# Side-chain swaps in a nanobody against a Legionella sensory box histidine kinase/response regulator

Target sequence, possibly a single domain of the protein: MTAKLRILIVEDNAIAAKVLRNHCLKAGFAVDHATGAKAALKFLLQKHYRLILMDLGLADGDGRTLTQWIRGEKNLNQSTAIIVISAHMDETLKHACLAAGANEVLVKPVSRIILDKLLRDSQ

Starting nanobody (VHH): QVQLQESGGGLVQAGGSLKLSCTASGLISSLKQMGWFRQIARKKREFVASIIVVFDYPNYLDSVKGRFIISRDDAKNTLYLQMNSLKPEDTAVYYCAASTKNGDISKSEGYAYWGQGTQVTVSS

Predicted complex (target, then binder):
């Protein structure tokens, strides 16, 4: 049996996480869900992911700081695609996320069309 | 540009406890990760525990989980290793390590700065 590609969702909002998880599962991915930075670190130290969906505001940390950590040399997910999803976006915040190592920044709510395209491109 | 100095080693009976300290000085505001490694005679340095500084997130060698606790005191710029339930197999020179870069926290190659080591001897 071929193992499914894995997506990590880093999101403290249960409703938002459920929506993202359901889309990822329907697209054929295995899914792990972390509610904060420390929970995400536990997964990231153990597993390689095809895609990381990263909320910026985490109760125990900052998604930009976590993104920057992931890009560290020899980290298991150094090259994994990271899509930041933020409630608010301006050019300063977008630049900071990309400089931290995010591949793309999306504004909440993420449309189904955009999410479905993202998941097709991750297959 | 980071100096590390360990202390707290010594001789202890099996089942006993020791607390190691590592004081950092120099460009310490840029530290990203710190850790403890040990060297048992004629073997490679072995990872023991590390911490991702910005998240205060610890990581441990499986054989020390539940017995050793890594921690930091930011005000004192000091890394600690509380070692409990010590076994003769824990006998080693213990080294403090640090890096100003994010990297593999469980490998010696992830650390650019090293202390001189402190001897821990656990008698049976």
């Amino acid at each position: 049996m071929t193992a499914k590609l894995r997506i990590l969702i880093v999101e403290d909002n249960a409703i938002a996480a459920k929506v993202l998880r359901n889309h990822c599962l329907k697209a054929g991915f295995a899914v792990d869900h972390a509610t904060g930075a420390k929970a995400a670190l536990k997964f990231l130290l153990q597993k390689h992911y095809r895609l990381i969906l990263m909320d910026l505001g985490l109760a125990d940390g900052d998604g930009r700081t976590l993104t920057q950590w992931i890009r560290g040399e020899k980290n298991l997910n150094q090259s994994t695609a990271i899509i930041v999803i933020s409630a608010h976006m301006d050019e300063t915040l977008k630049h900071a996320c990309l400089a931290a190592g995010a591949n793309e920044v999306l504004v909440k709510p993420v449309s189904r069309i955009i999410l479905d395209k993202l998941l097709r491109d991750s297959q | 540009q980071v100096q590390l100095q360990e202390s707290g080693g010594g001789l202890v009976q099996a089942g006993g406890s020791l607390k190691l300290s590592c004081t950092a000085s120099g460009l310490i505001s840029s530290l990203k990760q710190m850790g403890w490694f040990r060297q048992i005679a004629r073997k490679k340095r072995e990872f023991v525990a590390s911490i991702i500084v910005v998240f205060d997130y610890p990581n441990y060698l499986d054989s020390v989980k539940g017995r050793f606790i890594i921690s930091r005191d930011d005000a004192k710029n000091t890394l600690y290793l509380q070692m409990n339930s010590l076994k003769p197999e824990d006998t080693a020179v213990y080294y403090c390590a640090a890096s100003t870069k994010n990297g593999d926290i469980s490998k010696s190659e992830g650390y650019a700065y090293w202390g001189q080591g402190t001897q821990v001897t656990v008698s049976s």

The target site comprised two helical stretches, Ala37 to Leu45 and Thr65 to Trp69, and nearby loops, including Gly72 to Leu76. The nanobody's CDR2 loop lay against the helices, while CDR3 reached target Leu45, Trp69 and Glu73. Numbering is sequential along each chain and follows no antibody scheme.

Nothing was measured: the structures were computed, and all binding outcomes were inferred from them. Each round applied swaps to the best nanobody so far, called the parent, and was judged against it.

Round 1. Ile52→Thr + Asp104→Ser was predicted to weaken binding greatly. Ile52 had rested against target Leu41 and Trp69, whereas Asp104 only grazed the target loop. The variant could not be placed reliably, plausibly because the smaller, polar threonine suited that hydrophobic surface poorly.

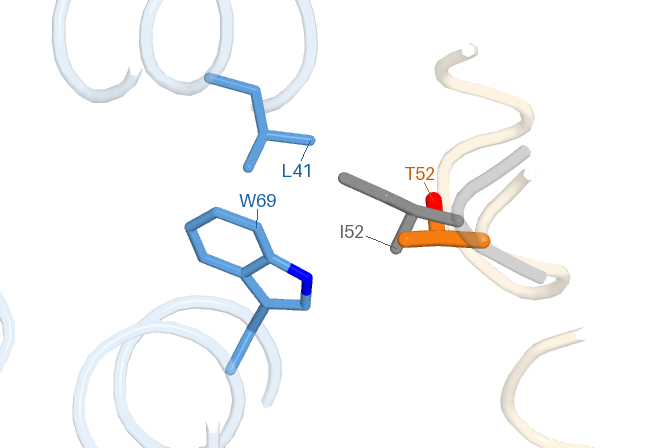
Ile52→Thr beside target Leu41 and Trp69, with the old side chain gray, the new one orange and target residues blue. Only one of the repeated predictions is pictured each time, with dashes for its possible hydrogen bonds; the text counts only contacts that most of the models share.

Round 2. With Phe55→Ile + Tyr57→Asp, the nanobody was predicted to bind far more weakly. Phe55 had covered target Ala37, Leu41, Thr65 and Leu66, and Tyr57 had lain against Lys38, Leu41 and Leu45. No dependable complex emerged. Removing both rings and bringing a charge near the leucines probably cost much of the nonpolar packing.

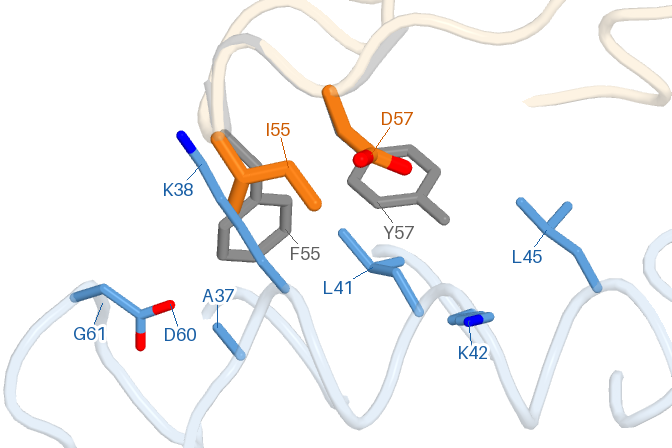
Phe55→Ile + Tyr57→Asp overlaid on the parent's pose, near target Ala37, Lys38, Leu41 and Leu45.

Round 3. Val54→Tyr + Asn102→Glu + Asp104→Ser left predicted binding about the same, and the parent was retained. Tyr54 still met target Thr65, and Glu102 still met Trp69. The backbone hydrogen bond from position 102 to target Glu73 disappeared, but Ser104 bonded to that residue's backbone, perhaps compensating. Tolerance of Ser104 here pointed to Thr52 as the likelier liability in round 1.

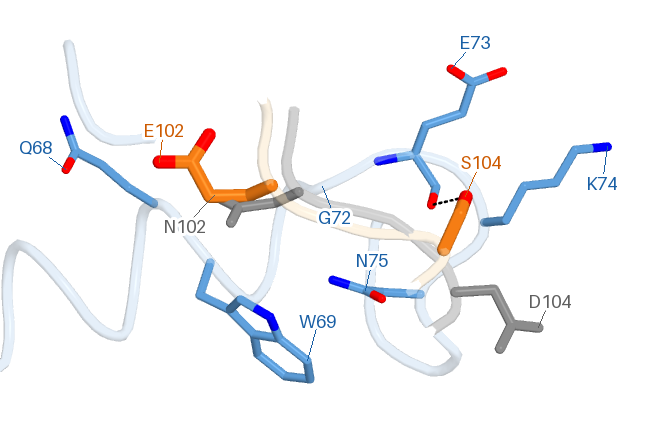
Asn102→Glu + Asp104→Ser with target Gln68, Trp69 and Gly72 to Asn75.

Round 4. Val54→Ala + Ile105→Glu was predicted to weaken binding. Alanine scarcely reached target Thr65, against which valine had packed. Glu105 gave up isoleucine's contact with target Leu45 and only brushed Trp69. Either loss of packing could have accounted for the decline.

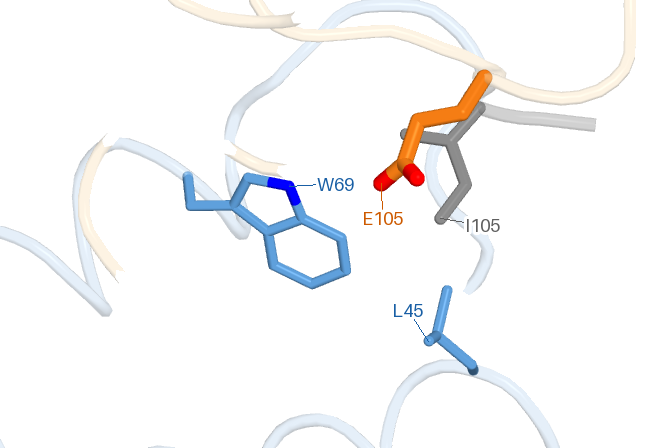
Ile105→Glu with target Leu45 and Trp69.

Round 5. Ser29→Pro + Val54→Glu + Tyr57→Phe was predicted to strengthen binding, and all three swaps were carried forward. Phe57 kept tyrosine's contacts with target Lys38, Leu41 and Leu45 and added Lys42. Glu54 lay against target Thr65 as valine had, and position 29 in CDR1 had no lasting contact in either form. Losing the hydroxyl may have let the ring settle better along the helix, although its effect was not isolated.

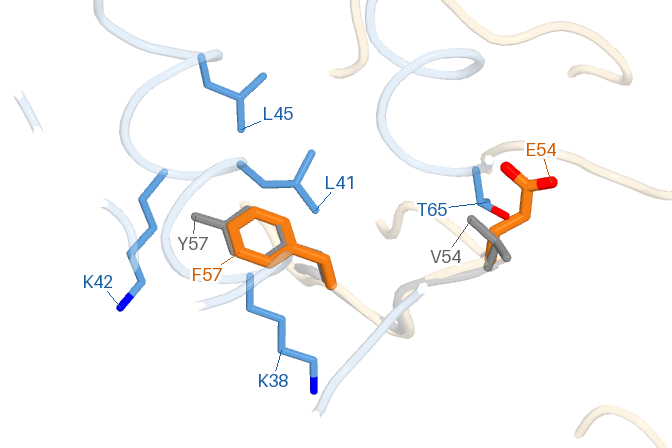
Tyr57→Phe + Val54→Glu with target Lys38, Leu41, Lys42, Leu45 and Thr65.

Round 6. The Phe55→Ile + Asp56→Tyr variant was predicted to bind much more weakly, and its position on the target was uncertain. Asp56 had only skimmed target Lys38, while Phe55 had bridged both helices. As in round 2, isoleucine may have been unable to fill the ring's place, though the bulky Tyr56 could also have interfered.

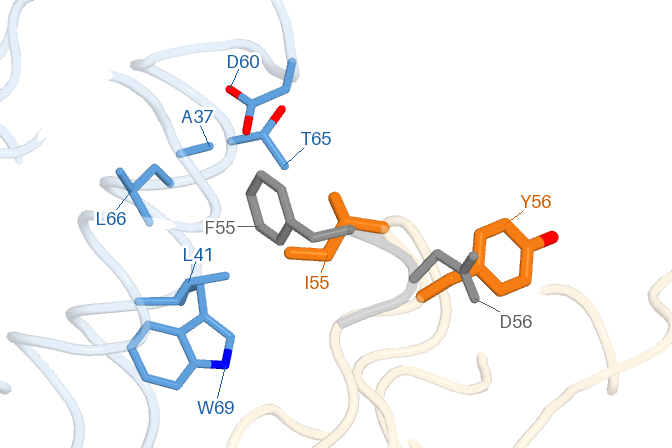
Phe55→Ile + Asp56→Tyr overlaid on the parent's pose, near target Ala37, Leu41, Thr65 and Leu66.

Round 7. Ile28→Thr + Asp104→Asn gave a nanobody predicted to bind more tightly, which became the parent. By this stage Asp104 already rested on target Lys74 and made hydrogen bonds through its backbone to Glu73 and Asn75. Asn104 preserved these and added one to the Lys74 backbone. An amide can donate a hydrogen bond where a carboxylate cannot, which may explain the gain. Position 28 had no stable target contact before or after, but an indirect contribution remained possible.

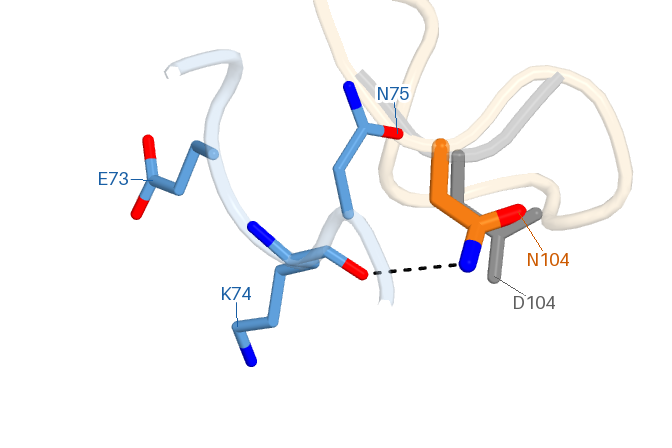
Asp104→Asn with target Glu73, Lys74 and Asn75.

Round 8. Phe57→Asp + Asn102→Tyr + Gly103→Gln was predicted to weaken binding sharply, leaving no credible arrangement of the complex. Aspartate again replaced the ring lying over target Leu41 and Leu45. Asn102 had engaged target Trp69 and Glu73, with Gly103 lightly touching the same region, so larger residues might also have crowded or reshaped CDR3.

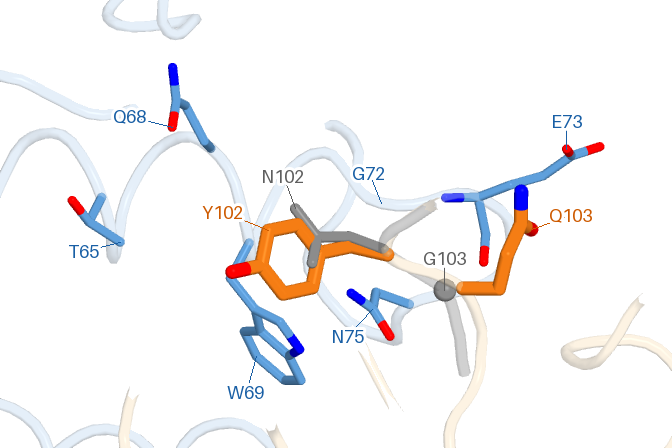
Asn102→Tyr + Gly103→Gln overlaid on the parent's pose, near target Gln68, Trp69, Gly72 and Glu73.

Round 9. After Ile52→Val + Ile105→Leu, the nanobody was predicted to bind far more weakly. Ile52 had contacted target Leu41 and Trp69, and Ile105 had contacted Leu45, but the variant's contacts could not be established. Both swaps preserved hydrophobicity, which suggested that side-chain length or branching mattered at one or both positions.

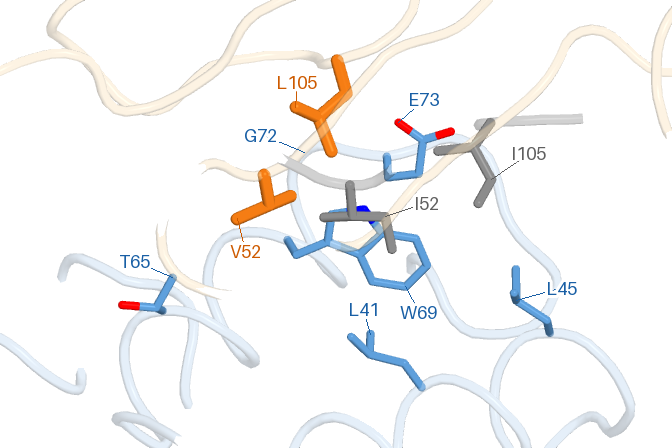
Ile52→Val + Ile105→Leu with target Leu41, Leu45 and Trp69.

Round 10. Asp56→Tyr + Asn104→Leu was predicted to weaken binding severely, and no trustworthy pose was found. Leucine's side chain could not have supplied asparagine's hydrogen bond to target Lys74. However, Tyr56 had also featured in round 6, so Asp56 may have mattered more than its faint contact with target Lys38 implied.

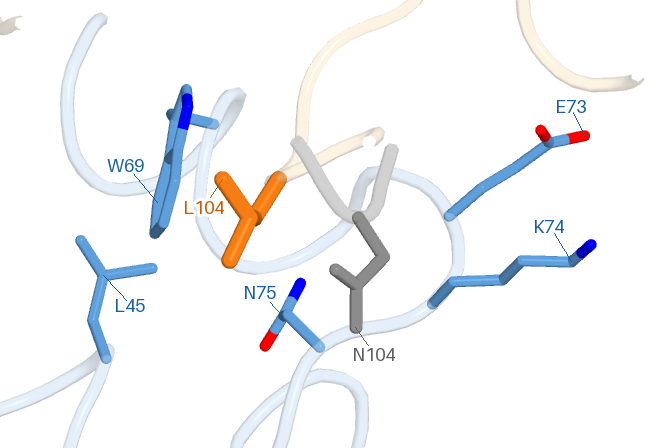
Asn104→Leu with target Trp69, Glu73, Lys74 and Asn75.

Round 11. Much weaker binding was predicted for Ile52→Trp + Asn104→Lys. The variant had no well-defined placement. Tryptophan may have been too large for isoleucine's space beside target Leu41 and Trp69, and lysine too long to reproduce asparagine's bond to the target loop.

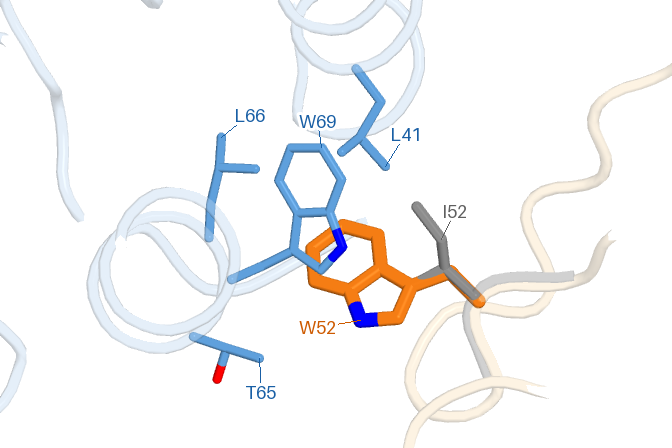
Ile52→Trp overlaid on the parent's pose, near target Leu41, Thr65, Leu66 and Trp69.

Round 12. Pro58→Thr + Ser106→Leu was predicted to strengthen binding, and both swaps entered the parent. Ser106 had made no persistent contact, whereas Leu106 packed against target Leu45, probably extending the hydrophobic interface. The nanobody's Asn102 also gained a hydrogen bond to the backbone of target Gln68. Neither residue at 58 engaged the target steadily, although removing proline could have altered CDR2 geometry.

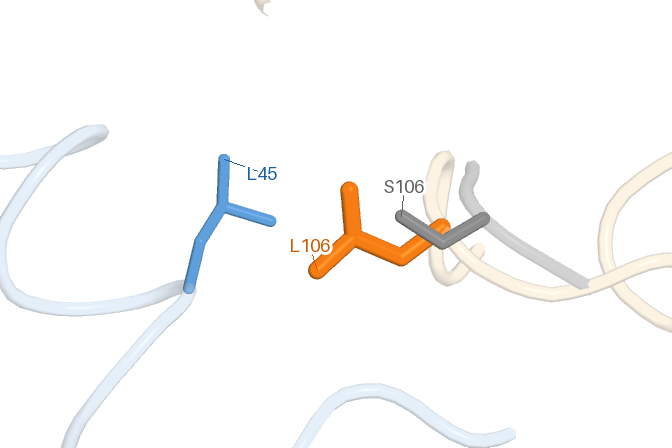
Ser106→Leu with target Leu45.

Round 13. The nanobody carrying Asp56→Lys + Asn104→Arg was predicted to bind far more weakly and could not be positioned with confidence. Asp56 had lain near target Lys38, and Asn104 against Lys74 and Asn75. Each swap therefore introduced positive charge near a target lysine, making repulsion a possible cause alongside loss of the amide's hydrogen bond.

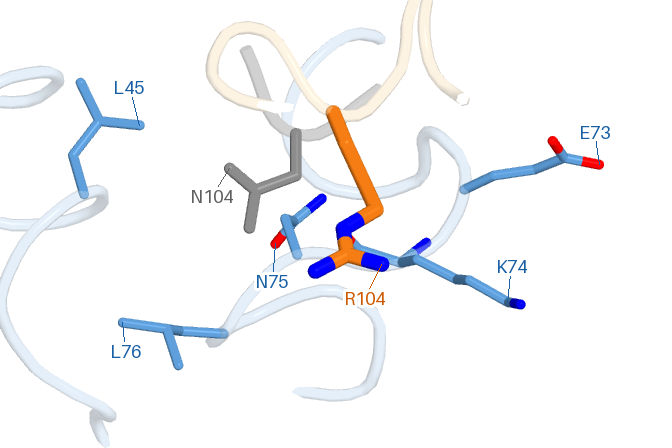
Asn104→Arg with target Leu45 and Glu73 to Leu76.

Round 14. Gln33→Asn + Phe57→Tyr was predicted to weaken binding greatly. Restoring tyrosine removed the contact with target Lys42, and the nanobody's Asn59 lost its packing against Leu45. Position 33 in CDR1 only grazed target Trp69 in either form. The direction agreed with round 5, but these modest contact changes did not fully explain so large a drop.

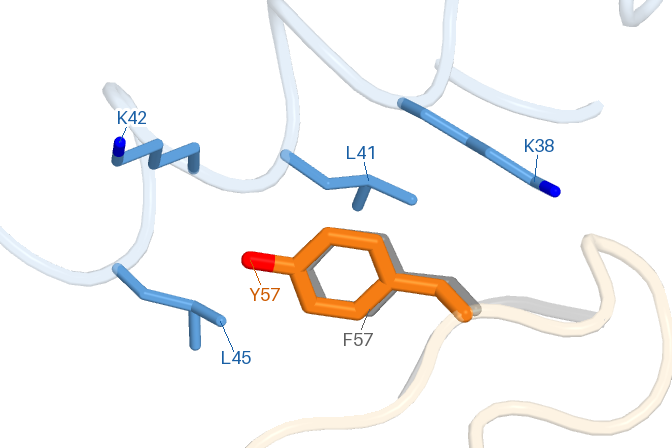
Phe57→Tyr with target Lys38, Leu41, Lys42 and Leu45.

Round 15. With Phe57→Tyr + Asn104→Asp + Leu106→Ser, the nanobody was predicted to bind much more weakly. Tyr57 again lost target Lys42, and Asp104 lacked the hydrogen bonds to Glu73 and Lys74. Nanobody positions 106 and 59 both lost their hold on target Leu45, and Asn102 no longer bonded to Gln68. This reversion supported the joint value of the three earlier swaps without separating their shares.

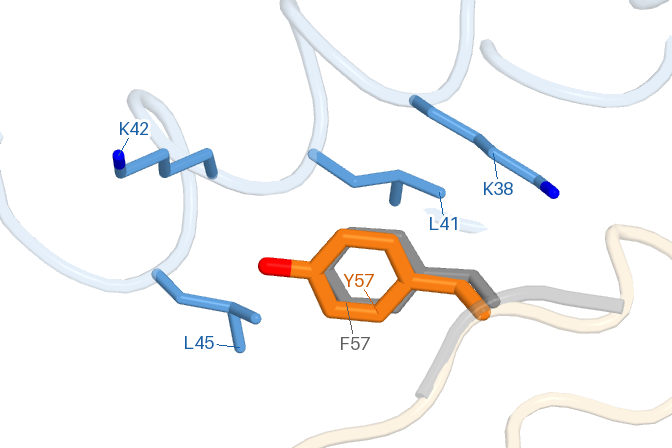
Phe57→Tyr in this variant, beside target Lys38, Leu41, Lys42 and Leu45.

The best design was that of round 12, which was predicted to bind far more tightly than the starting nanobody and had a confidently modelled interface. It carried Ile28→Thr + Ser29→Pro + Val54→Glu + Tyr57→Phe + Pro58→Thr + Asp104→Asn + Ser106→Leu.

Final sequence: QVQLQESGGGLVQAGGSLKLSCTASGLTPSLKQMGWFRQIARKKREFVASIIVEFDFTNYLDSVKGRFIISRDDAKNTLYLQMNSLKPEDTAVYYCAASTKNGNILKSEGYAYWGQGTQVTVSS

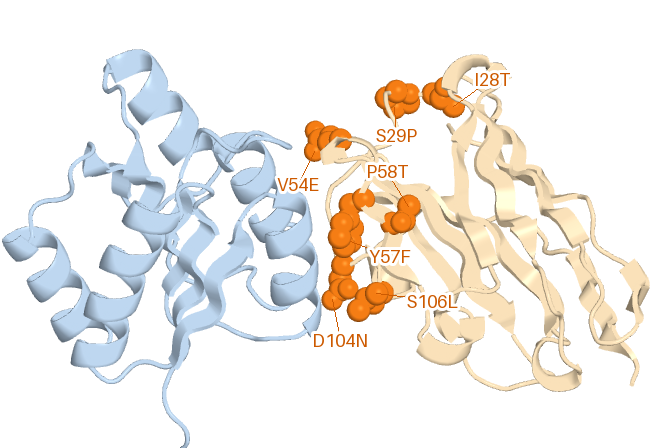
The final complex, with the target pale blue, the nanobody pale orange and side chains that differ from the start as orange spheres.

Overall, the predictions favored closely fitted hydrophobic side chains over the target helices: Ile52 against Leu41 and Trp69, Phe55 across both helices, Phe57 along Lys38 to Leu45, and Ile105 and Leu106 on Leu45. Toward the target loop, they favored compact polar residues, with nanobody Asn102 and Asn104 bonding to the backbone of Gln68, Glu73 and Lys74. Nanobody position 54 accepted varied side chains that were large enough to reach target Thr65.

The predictions disfavored variants that resized Ile52, replaced Ile105, removed the ring at 55 or 57, or restored the hydroxyl at 57. The same held for tyrosine or lysine at 56, and for leucine, lysine or arginine at 104. Because every swap was made alongside others, these preferences for individual positions remain inferences.